Designing a nanobody against a tRNA wyosine methyltransferase

A glutamate on a helix near the end of the target chain, paired with arginines from two different binder loops, was the most distinctive residue of this site. The target was tRNA(Phe) 7-((3-amino-3-carboxypropyl)-4-demethylwyosine(37)-N(4))-methyltransferase, and the binder was a nanobody of 126 residues. All structures and binding effects described here were computed, not measured, and may be mistaken.

Target sequence: MEFSQYKANAMGKLEAAKSKGLVDEGVIEVLNAFNSHPDIFTTSSCAGRLQLIVLPDIGRKDSVELRKTWHRPVEFEEVKDALDNLDIPSNSIVILQGQSPIFHIACRTMELAQKFRGIVHSQGWKYSSLLTGNEDKWVVEILSANRIDNLLYREGVIDSPDDERLKFIIEESNKILVKAQARLEALEYIPSGL

Starting binder: QVQLQESGGGLVAAGGSLRLSCAASGNVSSLYGVGWYRQAPGKERELVASILYEDYTRYADSVKGRFTISRDNAKNTVYLAMASLKPEDTAVYYCAAISMYKLKSYRMTEKTANYWGQGTQVTVSS

Co-folded model of the target and the binder:
Amino acid sequence: MEFSQYKANAMGKLEAAKSKGLVDEGVIEVLNAFNSHPDIFTTSSCAGRLQLIVLPDIGRKDSVELRKTWHRPVEFEEVKDALDNLDIPSNSIVILQGQSPIFHIACRTMELAQKFRGIVHSQGWKYSSLLTGNEDKWVVEILSANRIDNLLYREGVIDSPDDERLKFIIEESNKILVKAQARLEALEYIPSGL
Amino acid sequence: QVQLQESGGGLVAAGGSLRLSCAASGNVSSLYGVGWYRQAPGKERELVASILYEDYTRYADSVKGRFTISRDNAKNTVYLAMASLKPEDTAVYYCAAISMYKLKSYRMTEKTANYWGQGTQVTVSS
Repeated sequence: MEFSQYKANAMGKLEAAKSKGLVDEGVIEVLNAFNSHPDIFTTSSCAGRLQLIVLPDIGRKDSVELRKTWHRPVEFEEVKDALDNLDIPSNSIVILQGQSPIFHIACRTMELAQKFRGIVHSQGWKYSSLLTGNEDKWVVEILSANRIDNLLYREGVIDSPDDERLKFIIEESNKILVKAQARLEALEYIPSGL
Repeated sequence: QVQLQESGGGLVAAGGSLRLSCAASGNVSSLYGVGWYRQAPGKERELVASILYEDYTRYADSVKGRFTISRDNAKNTVYLAMASLKPEDTAVYYCAAISMYKLKSYRMTEKTANYWGQGTQVTVSS
């Protein structure tokens, strides 16, 4: 399949996702700027998020990972309410994760992908990498080092943190997300310099 | 929950300099960014400069190279250093801030600011 056809298909999927509210509002301008370049297109994006993640005991085949996700900073009461309403299995690990924005960009050539990756790396997206490539397209992951994983407790084994500790954890996790989001505007100008 | 107080405005001759200050109080830890806006008579309010988390700064083209925004986190104060002032810079200057909890976009605009100061007049005489 030719690159232009891959791009056309991806743009159709993006428009469908936008109409369903499945695209984070905070990244739309970056996506538009990236997709304006004829030799690149976006395949996935995330504006950053905070998540409660419940990891089941690996010895329990019938357990599934549970998640509560916010695409924004969160307040203490929101996290407490989520913890109270999740049906958390015994021996599960409960994690609060702050995740920076992530983008996946397909480039027509390896040379363009390497140039793109180099520019985003120089702008502070230090974990950016060339993920995969084939004869038709080369995928760059844009990712910063801004991430935090907080191991909160193990259900039925280790008690959850008290309110003061949890407030501290939530506040620091919010700052990780906000720090990464402040860098998003600079990404809009990259396509014009390719 | 956040209060903003501007100071430092006044009358200055063309080519002169002023430094505006915006002191923030209240729940200042919730702020994502602070911006300086201005409104001249008969004109729409415009963003002049902004400083975001980690000191990412942005300037309007009309002031780039002449104005500098900076922050002193110990004093919770944002400054706008204005140099090479022109009569066209005459306006009421407003400090504004965005809460991280009400952030819909990473940009500051007139519609995204949550807190506003009362404004300070800057008049540049020829």

Residues are numbered sequentially along each chain, not by an antibody scheme. The glutamate was the target's E185, and its partners were binder R58 in CDR2 and R107 in CDR3. Its helix, which included residues 171 to 189, met all three binder loops. CDR3 also reached the target loop at P73 to E75 and the start of another helix at G26.

Candidate 1. The replacement Y101F removed the hydroxyl from a CDR3 tyrosine that lay against target P73 and E75. The binder with Y101F was predicted to outbind the starting design and became the running best. F101 kept those contacts and added V74, while binder M100 reached target N174 and binder Y106 formed a hydrogen bond to target D24. A purely nonpolar ring probably suited the proline and valine of this loop.

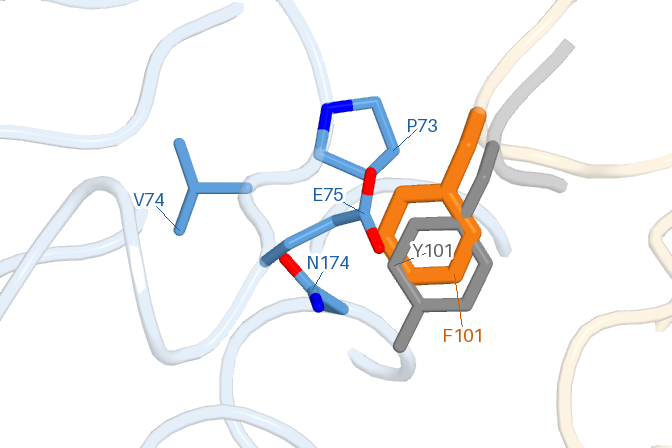
Y101F beside target P73, V74, E75 and N174, with the old side chain in gray, the new one in orange and target residues in blue. Only one of the repeated predictions is pictured each time, with dashes for its possible hydrogen bonds; the description keeps to bonds found in a majority of the models.

Candidate 2. E54G removed a CDR2 side chain that rested on target K179. The computed verdict was beneficial, and the replacement was carried forward. G54 made no steady target contact in this model, and binder M100 lost touch with target N174. The contacts did not explain the gain, although glycine may have relieved crowding or allowed the loop a more favorable turn.

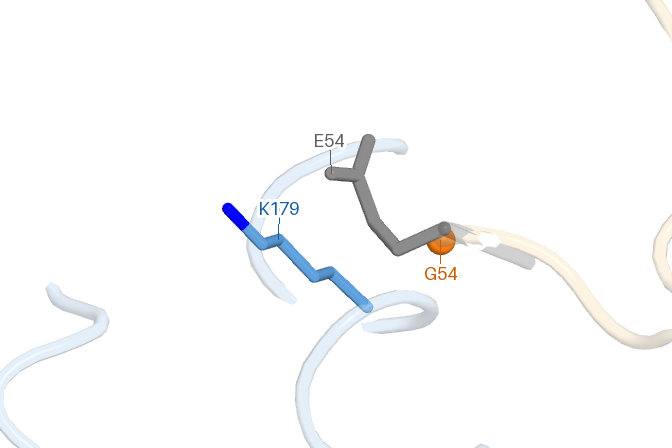
E54G with target K179.

Candidate 3. Y53W enlarged the CDR2 ring that lay across target K175, V178 and K179. With Y53W, the modelled binder appeared to bind less tightly, so tyrosine stayed. Tryptophan touched the same residues and added a hydrogen bond to the K175 backbone. The extra bulk so near the helix may have cost more than that bond returned.

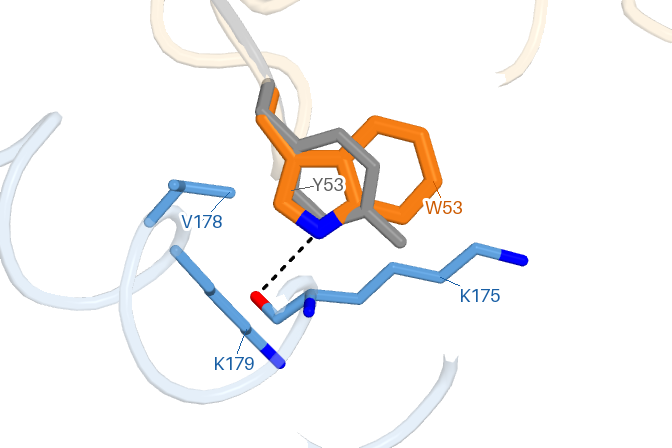
Y53W with target K175, V178 and K179.

Candidate 4. Y106L changed a CDR3 tyrosine that contacted target G26, A47, Q181 and L184 and was hydrogen bonded to D24 and Q181. When introduced, it greatly impaired predicted binding and was discarded. Leucine still met G26, Q181 and L184, but lost A47 and the hydrogen bonds. This recess apparently needed the reach and polar tip of tyrosine as well as a nonpolar body.

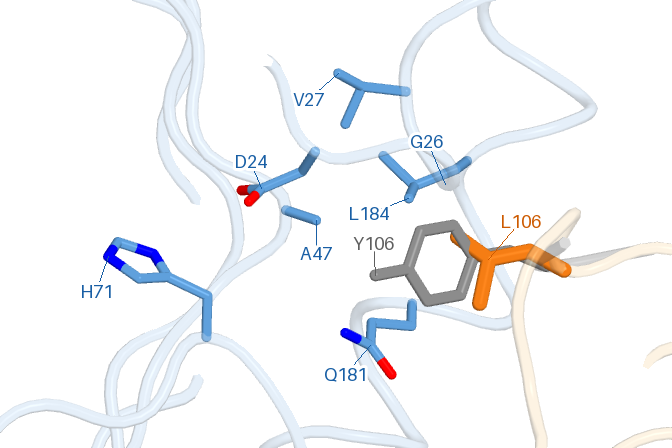
Y106L among target D24, G26, V27, A47, H71, Q181 and L184.

Candidate 5. Y56I put a branched aliphatic residue in place of a CDR2 tyrosine that, in the running best, contacted target A182. The binder with Y56I roughly matched the running best in predicted binding, and tyrosine was retained. Isoleucine also lay against A182, suggesting that either side chain could cover this small methyl group.

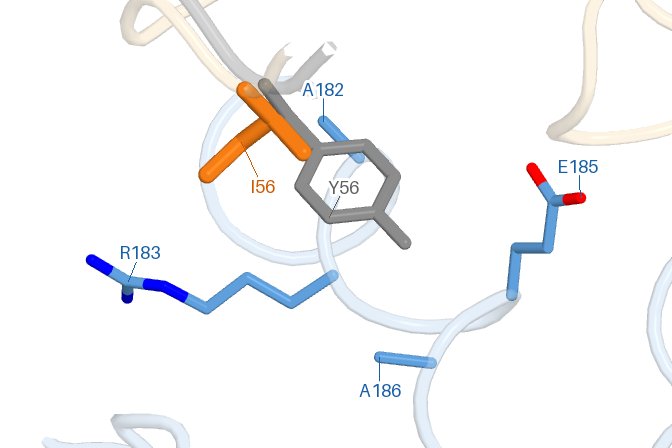
Y56I with target A182, R183, E185 and A186.

Candidate 6. M100R introduced a positive charge where a CDR3 methionine sat against target P73 and V178. The variant was computed to be strongly detrimental and was dropped. It could not be placed on the target with confidence, so its contacts were unknown. A charged group was probably a poor fit between these nonpolar residues.

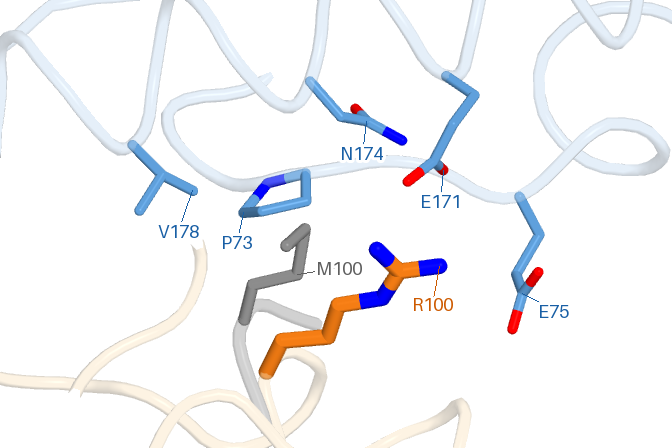
M100R with target P73, E75, E171, N174 and V178.

Candidate 7. Y32V shortened a CDR1 tyrosine that covered target V178 and A182 and was hydrogen bonded to the backbone of Q181 and A182. With Y32V, the binder was expected to bind far less tightly, and the running best stood. No reliable binding arrangement emerged. Valine lacks both the broad ring and the hydroxyl, and either loss could have loosened the hold on the helix.

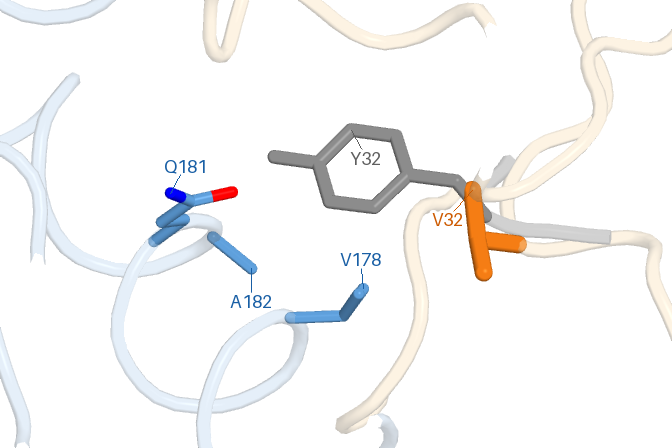
Y32V with target V178, Q181 and A182.

Candidate 8. Y53S returned to the CDR2 tyrosine on target K175, V178 and K179, this time substituting a small polar residue. It improved predicted binding and joined Y101F and E54G in the running best. Serine kept V178, gave up K175 and formed a hydrogen bond to the K179 backbone, while binder M100 regained target N174. Together with the tryptophan result, this suggested that a small side chain let the loop sit more comfortably against the helix.

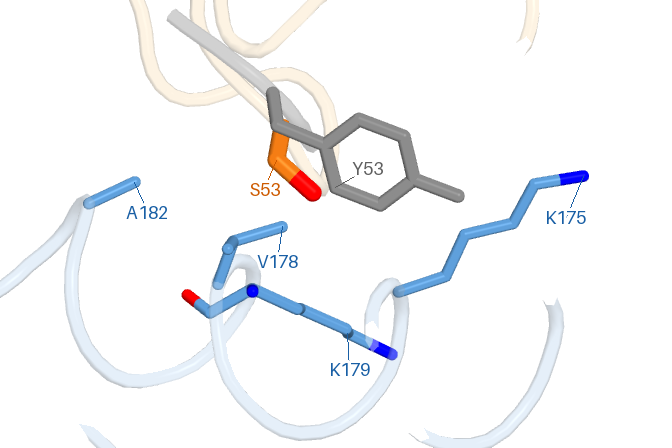
Y53S with target K175, V178, K179 and A182.

Candidate 9. M100Y placed an aromatic ring at the CDR3 position that now touched target P73, N174 and V178. The binder with M100Y underperformed the running best by a wide margin in the prediction, so methionine remained. Tyrosine had the same partners, and the contacts alone did not account for the loss. Since arginine had also fared badly, the space probably favored a slender, flexible, uncharged chain.

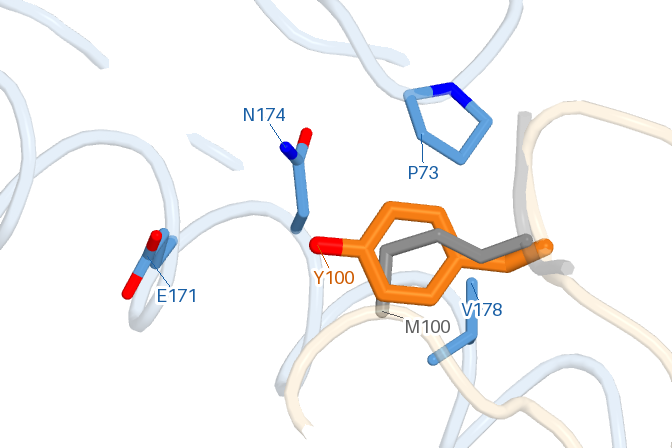
M100Y with target P73, E171, N174 and V178.

Candidate 10. M108L changed a CDR3 methionine that had no steady contact with the target. The computed verdict was detrimental, and it was not adopted. Leucine made no steady contact either. The cause may have been indirect, perhaps a change in how the loop supported neighboring Y106 and R107.

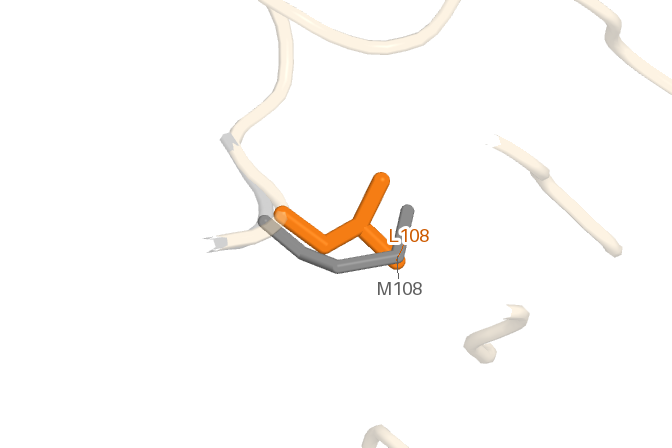
M108L, with no target residue near enough to be drawn.

Candidate 11. R58K exchanged one basic residue for another at the CDR2 salt bridge to target E185. With R58K, the modelled binder appeared to bind about as tightly, and arginine was kept. Lysine preserved the salt bridge and lay against E185. Positive charge seemed to matter more here than the shape of the group carrying it.

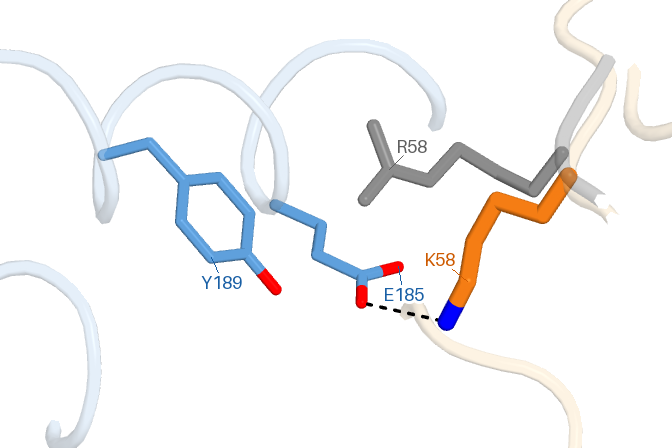
R58K with target E185 and Y189.

Candidate 12. R107K made the same exchange in CDR3, where arginine formed salt bridges with target E29, E185 and E188. When introduced here, lysine impaired predicted binding and was set aside. It paired with E29 and E188 and still touched E185, but lost that salt bridge. Binder Y106 also rearranged, trading target A47 and its hydrogen bonds to D24 and Q181 for contacts with V30 and E185 and a hydrogen bond to E188. Arginine's broad guanidinium group probably spanned the acidic cluster better and helped keep Y106 seated.

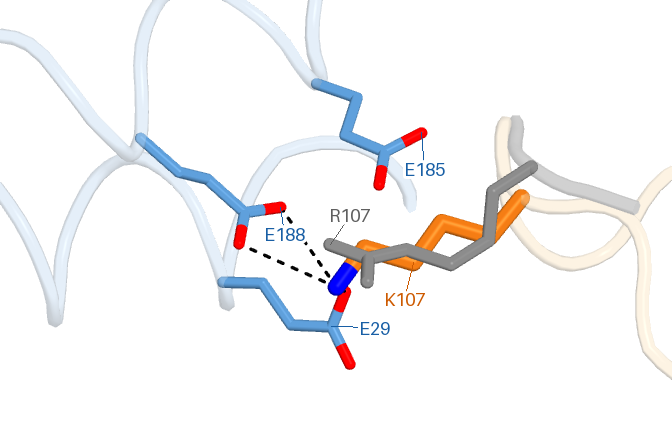
R107K with target E29, E185 and E188.

Candidate 13. S29L put a larger, nonpolar residue in place of a CDR1 serine that touched target E171. The binder with S29L was predicted to fall far short of the running best and was not kept. Its position on the target was too uncertain to yield contacts. Leucine may have crowded the glutamate or altered the shape of CDR1.

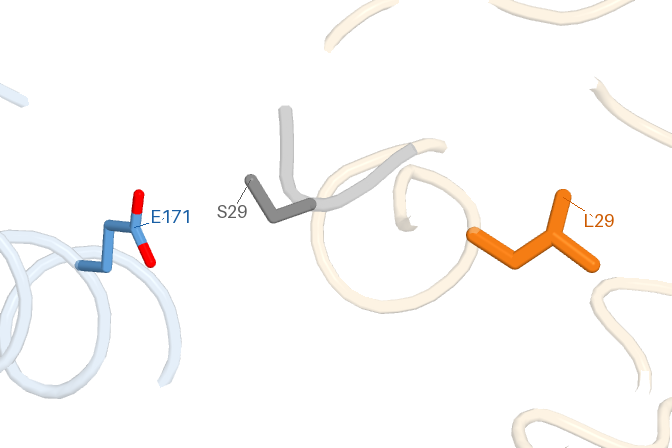
S29L near target E171, with the variant laid onto the earlier design's pose.

Candidate 14. G54D restored an acidic side chain to the CDR2 position whose backbone, in the running best, was hydrogen bonded to target R183. Its computed effect was strongly detrimental, and glycine stayed. Aspartate touched K179 and formed a salt bridge with R183, and binder Y56 moved from target A182 to E185. However, binder Y32 and S53 lost their hydrogen bonds to the backbone of A182 and K179, respectively. As glycine had also outperformed glutamate, a side chain here probably disturbed the close fit, even when its charge was complementary.

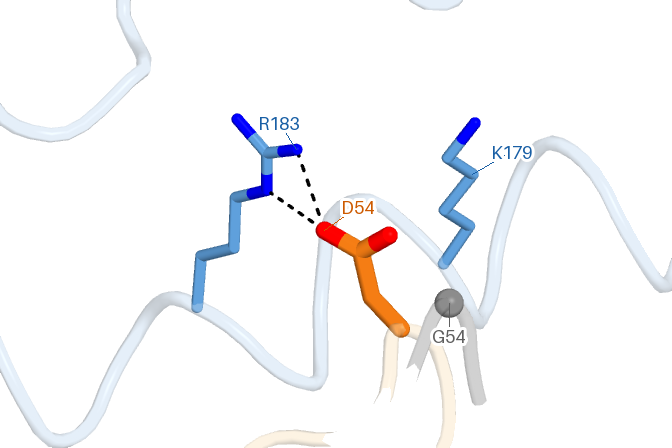
G54D with target K179 and R183.

Candidate 15. F101R substituted a charged residue for the CDR3 ring on target P73, V74 and E75. With F101R, the binder was expected to bind much less tightly, so phenylalanine was retained. Arginine formed a salt bridge with E75 and touched E78, but left P73 and V74. The whole binder shifted, with its Y32 and L52 losing target A182 and its Y32, M100 and Y106 finding new partners. The ion pair apparently could not make up for the lost nonpolar packing and the displacement.

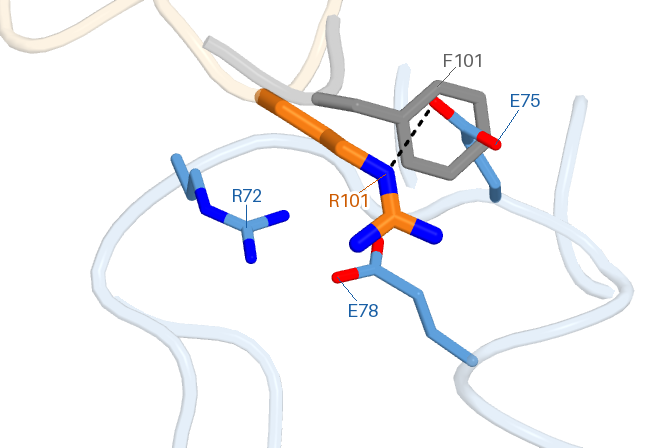
F101R with target R72, E75 and E78, with the old binder laid onto the new pose.

The best design overall was candidate 8, carrying Y53S, E54G and Y101F. Its predicted binding was far better than that of the starting design, although its modelled interface was only moderately certain.

Final binder: QVQLQESGGGLVAAGGSLRLSCAASGNVSSLYGVGWYRQAPGKERELVASILSGDYTRYADSVKGRFTISRDNAKNTVYLAMASLKPEDTAVYYCAAISMFKLKSYRMTEKTANYWGQGTQVTVSS

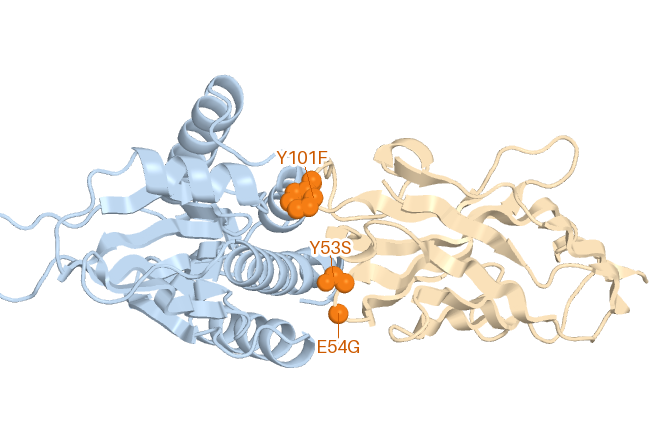
The final complex, with the target in pale blue, the binder in pale orange and the side chains that differ from the start as orange spheres.

For this target, the predictions favored a close fit along the helix bearing V178 and A182, with tyrosine at binder position 32, a small residue such as serine at 53 and glycine at 54. In CDR3 they favored methionine at 100 between target P73 and V178, a nonpolar ring at 101 on the P73 loop, and tyrosine at 106 reaching target D24 and Q181. The acidic cluster around target E185 was best served by arginine at binder 107, whereas 58 accepted either arginine or lysine, and 56 either tyrosine or isoleucine. The predictions disfavored bulk at binder 29 and 53, acidic side chains at 54, arginine at 100 or 101, tyrosine at 100, and aliphatic substitutes at 32 or 106. They also preferred methionine to leucine at 108, away from the interface. A new salt bridge or hydrogen bond was no guarantee of better predicted binding, particularly when neighboring contacts were lost in making it.